Mutating a minibinder against an archaeal UspA domain protein

The starting design was a 64-residue minibinder that laid its third strand alongside a strand of the target, a UspA domain-containing protein from Archaea. All structures and outcomes here were computed, and none was confirmed by experiment.

Target sequence: MTRYEILVATDGSDYAKKAEIAGMKITKSYNIRMAAIYVAVGRKDSEREELVAKGEEVLNHVVETGAQMGVDVQKILVGVSMQRMPKMGALADTVARAILDAAEKYKVHTIVLGGRGESEINPELGNVAEAVVRKAKCTVLVAR

Starting binder: MTVELDDDNIVRVTSDDGDLELLIPVKDDGVLELPPGAKVPASPSNIEEQAREFAKQVSKILDQ

Folding the sequences together gives this model.
């Protein structure tokens, strides 16, 4: 039933905001439908609940910004549990898988990502865009 | 703009300033799958030309 031609992945960072705005401009220009996804990854239930709360705040801000531009944005929040300390790349791969699964579920035409994530401390978080690019079966736009 | 078709059958379009990178899979019939509102003119002769035209439209949209 539900389809979104544009899926923006965001972690609330300034880099992700460029992707959010790009997605909104494209959505408005083509008069299509947009969703925004936040992936909350935690090793414990309490970590995941805190990240889910942050995700709701991030997604609400995206919806507010979209409304100001005349774009209706659907929120998608995905929680993922990890049982162990992630290896290099494992967190990025986990986030990318969730994004790709959502893109398939909603028959997305274009995934929109920022080039870097919120955290610069873990280089692997900056690799979500690369992981999505490697495995996507639809168009990917990287906004920097 | 730089347009490349890689070994994985993906057209990569990169803007000269590096602010935009667009990666478009080529479908089995040799055609790009673009968003339904894109209105890219069909070019039966060259998928790279189609990708370039789509990327130009996107770039123009993002500059507004």

Binder residues D19, E21 and L23 formed backbone hydrogen bonds with target R144, V142 and V140, respectively, and E21 added a salt bridge to R144. Binder L20 and L22 rested against target L141. A binder loop carrying E33, P35 and P36 lay beside target H109, while F54, I61 and L62 of the binder helix covered the target helix from A22 to Y30. Each round mutated the best binder so far, called the reference, and was compared with it.

Round 1. L23F was predicted to strengthen binding. Like the leucine, this strand phenylalanine touched target V133 and V140 and kept the backbone bond to V140, while binder L22 lost contact with target T139. The ring may have suited the nonpolar valines, but the contacts showed no clear cause for the gain. This became the reference.

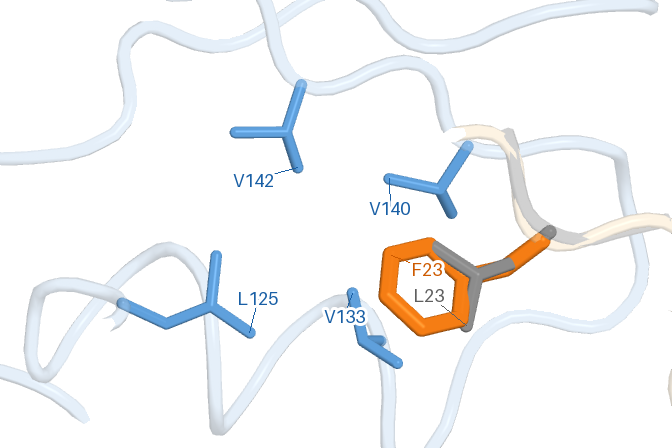
L23F is shown with target L125, V133, V140 and V142, with the old side chain in gray, the new one in orange and target residues in blue. Throughout, dashed lines are the polar contacts of just the one model drawn; some don't hold up in repeat predictions, and the text doesn't count them.

Round 2. G18Y+I24S was predicted to bind far more weakly and was dropped. The loop tyrosine found no lasting partner. On the strand, serine hydrogen-bonded to target T139, which isoleucine had only grazed, but binder F23 lost its side-chain contact with target V140, and binder L62 left target I26. Removing a strand-favoring isoleucine or a flexible glycine might have unsettled the fold.

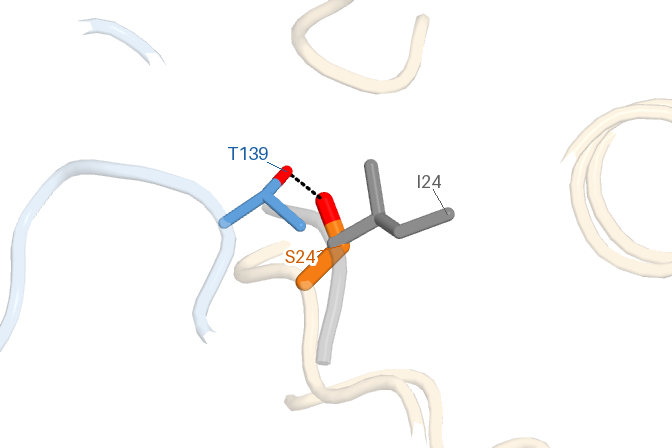
I24S is shown with target T139.

Round 3. E33L+P35S left predicted binding essentially unchanged. Binder L33 kept the backbone bond to target H109 but lost the glutamate's side-chain contact. Binder S35 stayed against target Y30 and traded proline's contact with H109 for a backbone bond. The loop appeared able to meet H109 in several ways. Neither mutation was kept.

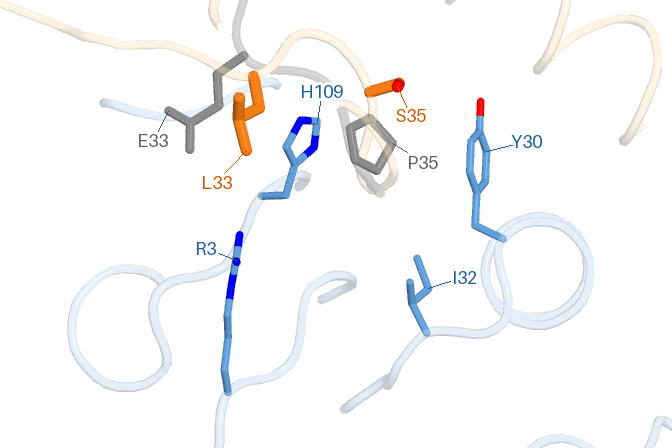
P35S and E33L are shown with target R3, Y30, I32 and H109.

Round 4. With D19R+L20M, predicted binding improved. At the start of the binder strand, arginine preserved the aspartate's backbone bond and contact with target R144, and methionine took over leucine's place against target L141. The arginine also came near target K18, a potentially repulsive pairing, and binder L62 lost its side-chain contact with target K25. These contacts did not explain the gain. Both mutations entered the reference, with neither individually credited.

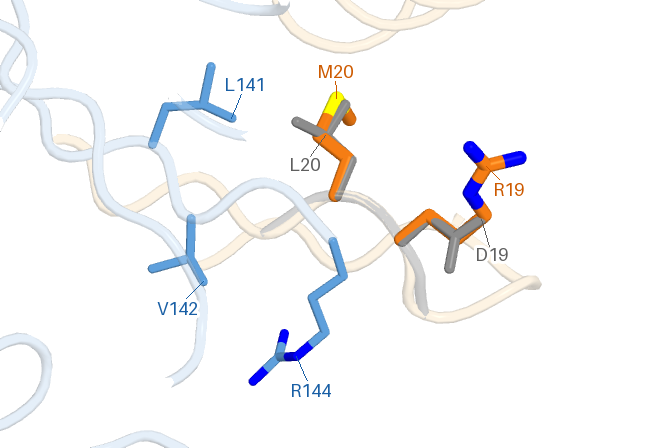
D19R and L20M are shown with target L141, V142 and R144.

Round 5. F23A+P25A was predicted to weaken binding. Binder A23 retained the backbone bond to target V140 but no longer covered the V133 and V140 side chains. Binder A25 still touched target C138 and added a backbone bond to T139. Lost nonpolar cover, a looser strand without proline, or both could have been responsible. The reference stood.

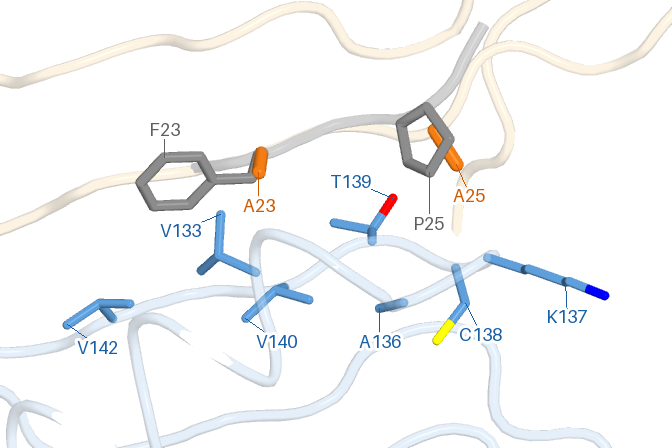
F23A and P25A are shown with target V133, A136, K137, C138, T139, V140 and V142.

Round 6. P36S made no appreciable difference to predicted binding. The loop proline had touched target E5 and H109, whereas serine lay against target Y30. Binder F54 lost Y30, and binder F23 lost its side-chain contact with target V140. The proline therefore seemed dispensable, though the mutation was not adopted.

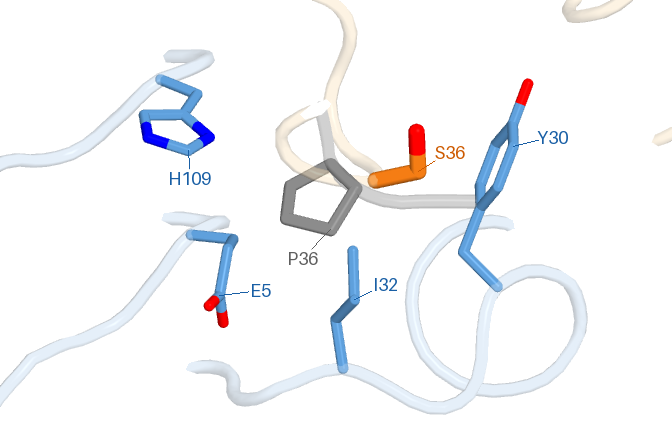
P36S is shown with target E5, Y30, I32 and H109.

Round 7. Predicted binding held steady with E21F+A38L. Binder F21 gave up the salt bridge to target R144 but kept the backbone bond to V142, and its ring lay against both residues. In the loop, L38 lost alanine's contact with target Y30. New nonpolar contacts, including binder V58 with target L141, may have offset these losses. The pair was set aside.

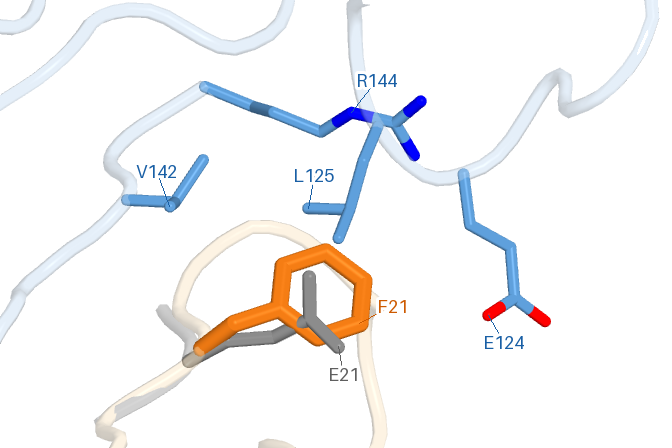
E21F is shown with target E124, L125, V142 and R144.

Round 8. F23M+E33F was predicted to bind about as tightly as the reference. Methionine reproduced the phenylalanine's contacts with target V133 and V140. Binder F33 touched target H109 and C138 and made a backbone bond to T139, where glutamate had only brushed the surface. The added contacts brought no evident net benefit, and neither mutation was kept.

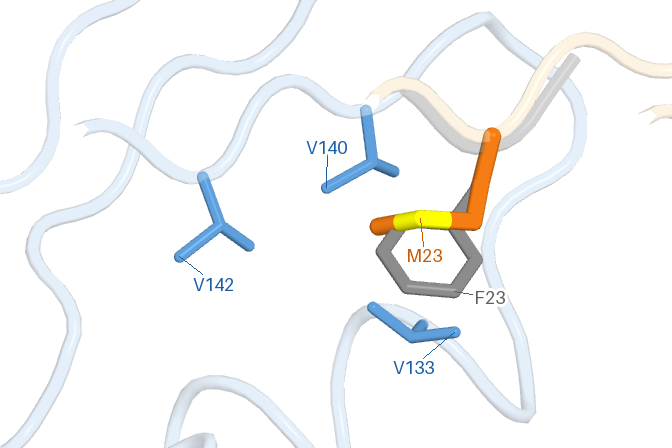
F23M is shown with target V133, V140 and V142.

Round 9. For D6T+F23A, predicted binding was unchanged. Position 6, in the binder's first strand, stayed clear of the target. Binder A23 again lost the side-chain contacts with target V133 and V140 while keeping its backbone bond. Unless D6T compensated, a large residue at 23 was not essential, which suggested that the loss in round 5 involved P25A. The reference stayed.

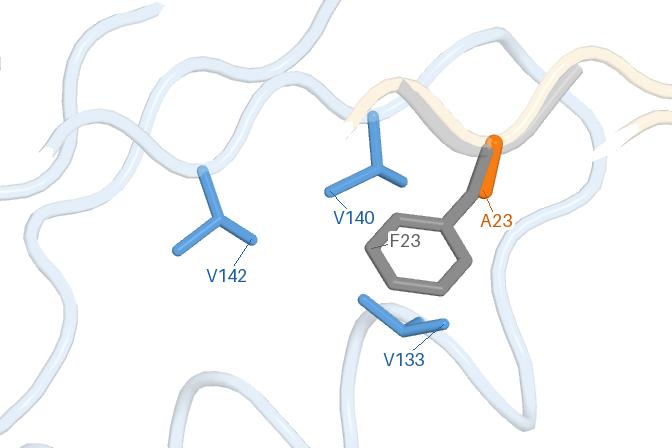
F23A is shown with target V133, V140 and V142.

Round 10. E33T had no clear effect on predicted binding and was not kept. Threonine, like glutamate, only skimmed target H109 and T139. Binder L34 gained a backbone bond to H109, and binder F54 lost target Y30. Together with rounds 3 and 8, this suggested little side-chain preference at loop position 33.

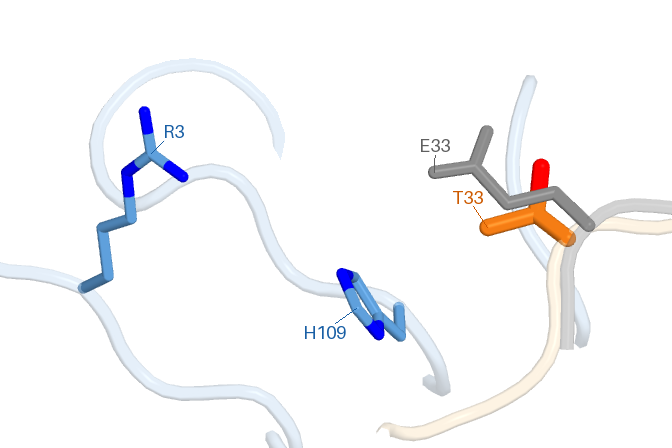
E33T is shown with target R3 and H109.

Round 11. P35F+F54W neither strengthened nor weakened predicted binding. The two positions roughly exchanged partners: binder residue 35 moved from target H109 to Y30, while W54 on the helix reached target H109 and T139. The tryptophan also hydrogen-bonded to Y30, but binder Q57 lost its own bond to that tyrosine. The trades may have cancelled out, and the pair was dropped.

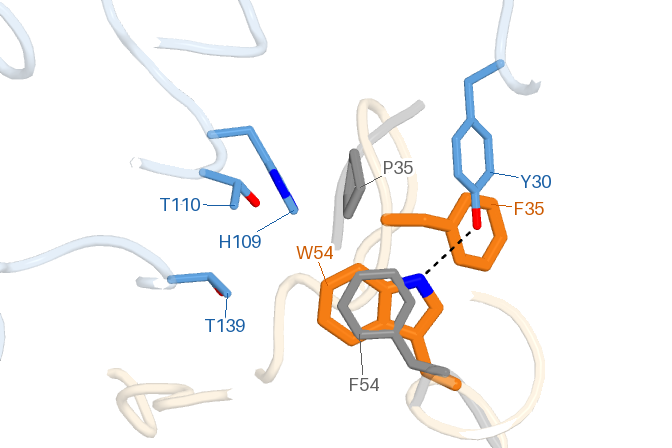
P35F and F54W are shown with target Y30, H109, T110 and T139.

Round 12. I10L left predicted binding where it was. The isoleucine, on the binder's second strand, had only grazed target V133, and leucine made no persistent contact. There was apparently little to lose here, and I10 remained.

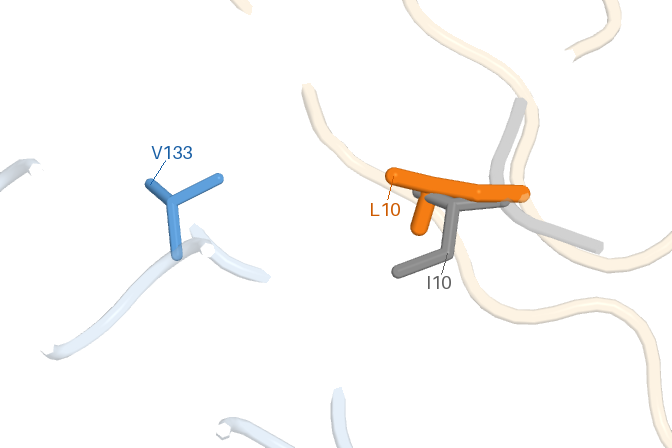
I10L is shown with target V133.

Round 13. G18Q was also predicted to leave binding unchanged. Both residues made only marginal contact with target R144. This binder loop evidently did not require glycine, so the loss in round 2 more likely came from the bulky tyrosine or from I24S. The mutation was not carried forward.

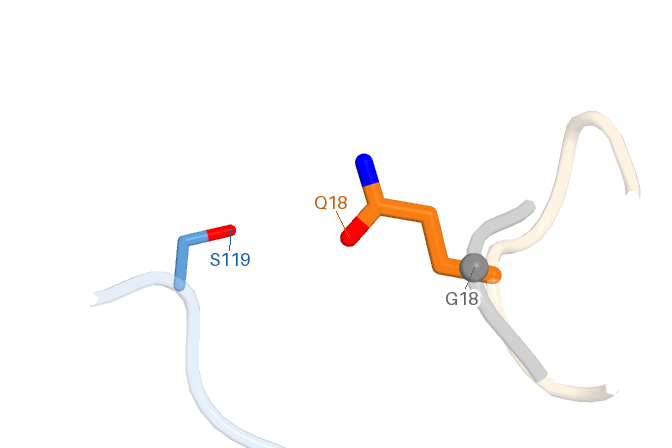
G18Q is shown with target S119.

Round 14. E21P+I61E sharply reduced predicted binding. Binder P21 kept a backbone bond to target V142 and touched V142 and R144, but lost the salt bridge. On the helix, I61 had nestled among target K25, I26, S29 and Y30, whereas glutamate reached only S29, with a hydrogen bond. Since round 7 had tolerated losing the salt bridge, likelier causes were a charge in this largely nonpolar site or a proline straining the strand. Both were discarded.

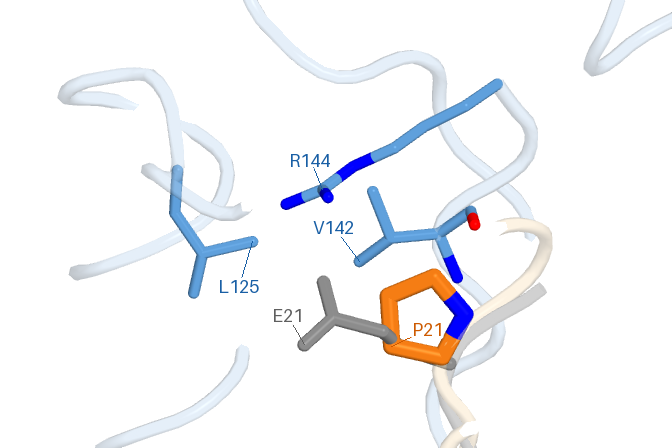
E21P is shown with target L125, V142 and R144.

Round 15. F23M+G37F was predicted to bind much more tightly and became the reference. Binder M23 kept the contacts with target V133 and V140 and extended to V142. In the loop, glycine had scarcely reached target Y30, but F37 settled among target E5, I6, Y30, I32 and H109. Binder F54 shifted from Y30 to target T139, and binder I10 met target V133. Because F23M had brought no gain alongside E33F in round 8, an aromatic ring filling this partly hydrophobic pocket was the likelier cause.

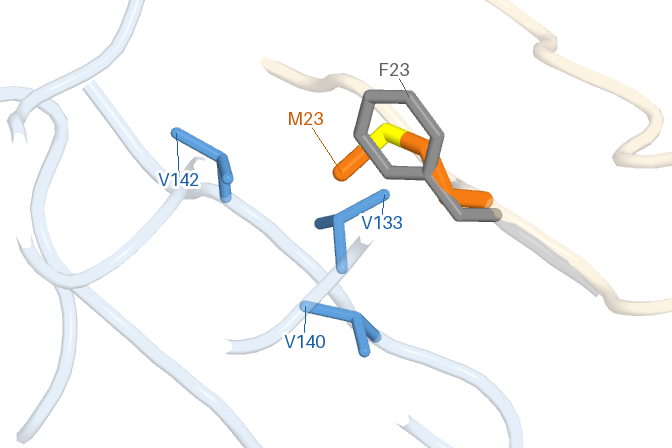
F23M is shown with target V133, V140 and V142.

Round 16. L22F+F37G was predicted to weaken binding greatly and was rejected. Binder F22 touched target L141 just as leucine had, while glycine at 37 vacated the pocket and only brushed target Y30. The new contacts of binder I10, M23 and F54 from round 15 also disappeared. This supported F37 as an anchor, although a cost from L22F could not be excluded.

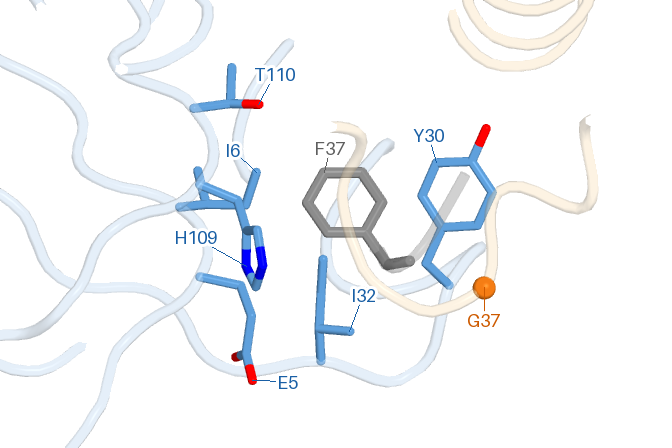
F37G is shown with target E5, I6, Y30, I32, H109 and T110.

Round 17. With M23F+K56E, predicted binding stayed about the same. Binder F23 touched target V133 and V142 and kept only the backbone bond with V140. Helix position 56 was out of contact with either charge. The gain from round 15 thus survived without methionine, again pointing to F37. Neither mutation was adopted.

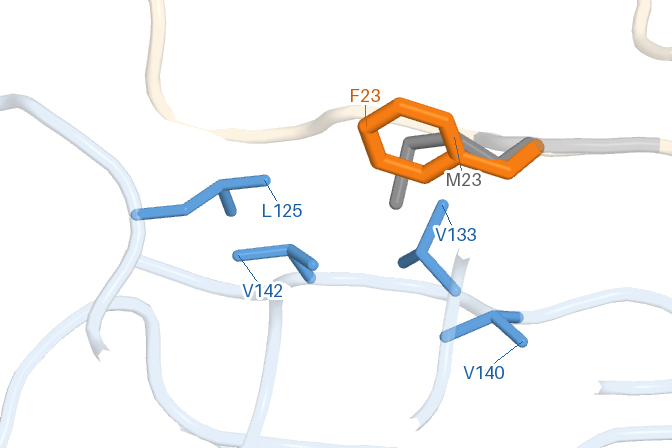
M23F is shown with target L125, V133, V140 and V142.

The best design came from round 15 and differed from the start by D19R+L20M+L23M+G37F. It was predicted to bind far more tightly than the starting binder, and its interface was modelled with confidence.

Final binder: MTVELDDDNIVRVTSDDGRMELMIPVKDDGVLELPPFAKVPASPSNIEEQAREFAKQVSKILDQ

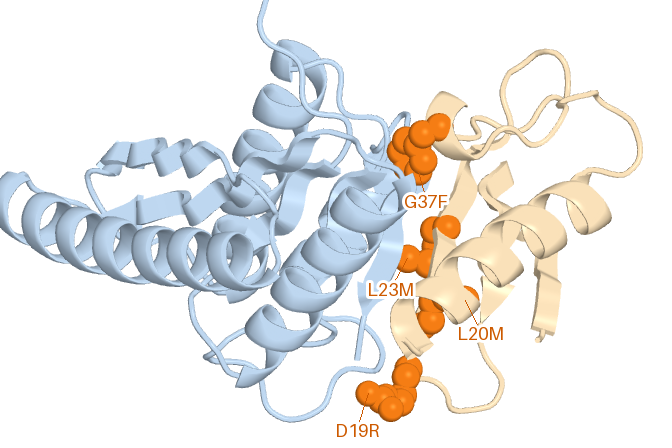
The whole final complex is shown with the target in pale blue, the binder in pale orange and the side chains that differ from the start as orange spheres.

The predictions favored a binder that paired its backbone at positions 19, 21 and 23 with target R144, V142 and V140, and placed an aromatic ring at position 37 among target E5, I6, Y30, I32 and H109. Phenylalanine or methionine suited binder position 23 over the target valines, although alanine was tolerated in one pairing. The favored design also kept nonpolar binder L22 against target L141 and I61 and L62 against the target helix around I26, and it carried R19 and M20, which helped as a pair for unclear reasons. Binder loop positions 33, 35 and 36 accepted varied side chains without gain. The predictions argued against leaving the pocket at 37 empty and, with the caution that each was tested only in a pair, against glutamate at 61, proline at 21, serine at 24, tyrosine at 18, alanine at 25 and phenylalanine at 22. New hydrogen bonds did not rescue designs that gave up nonpolar side chains along the interface.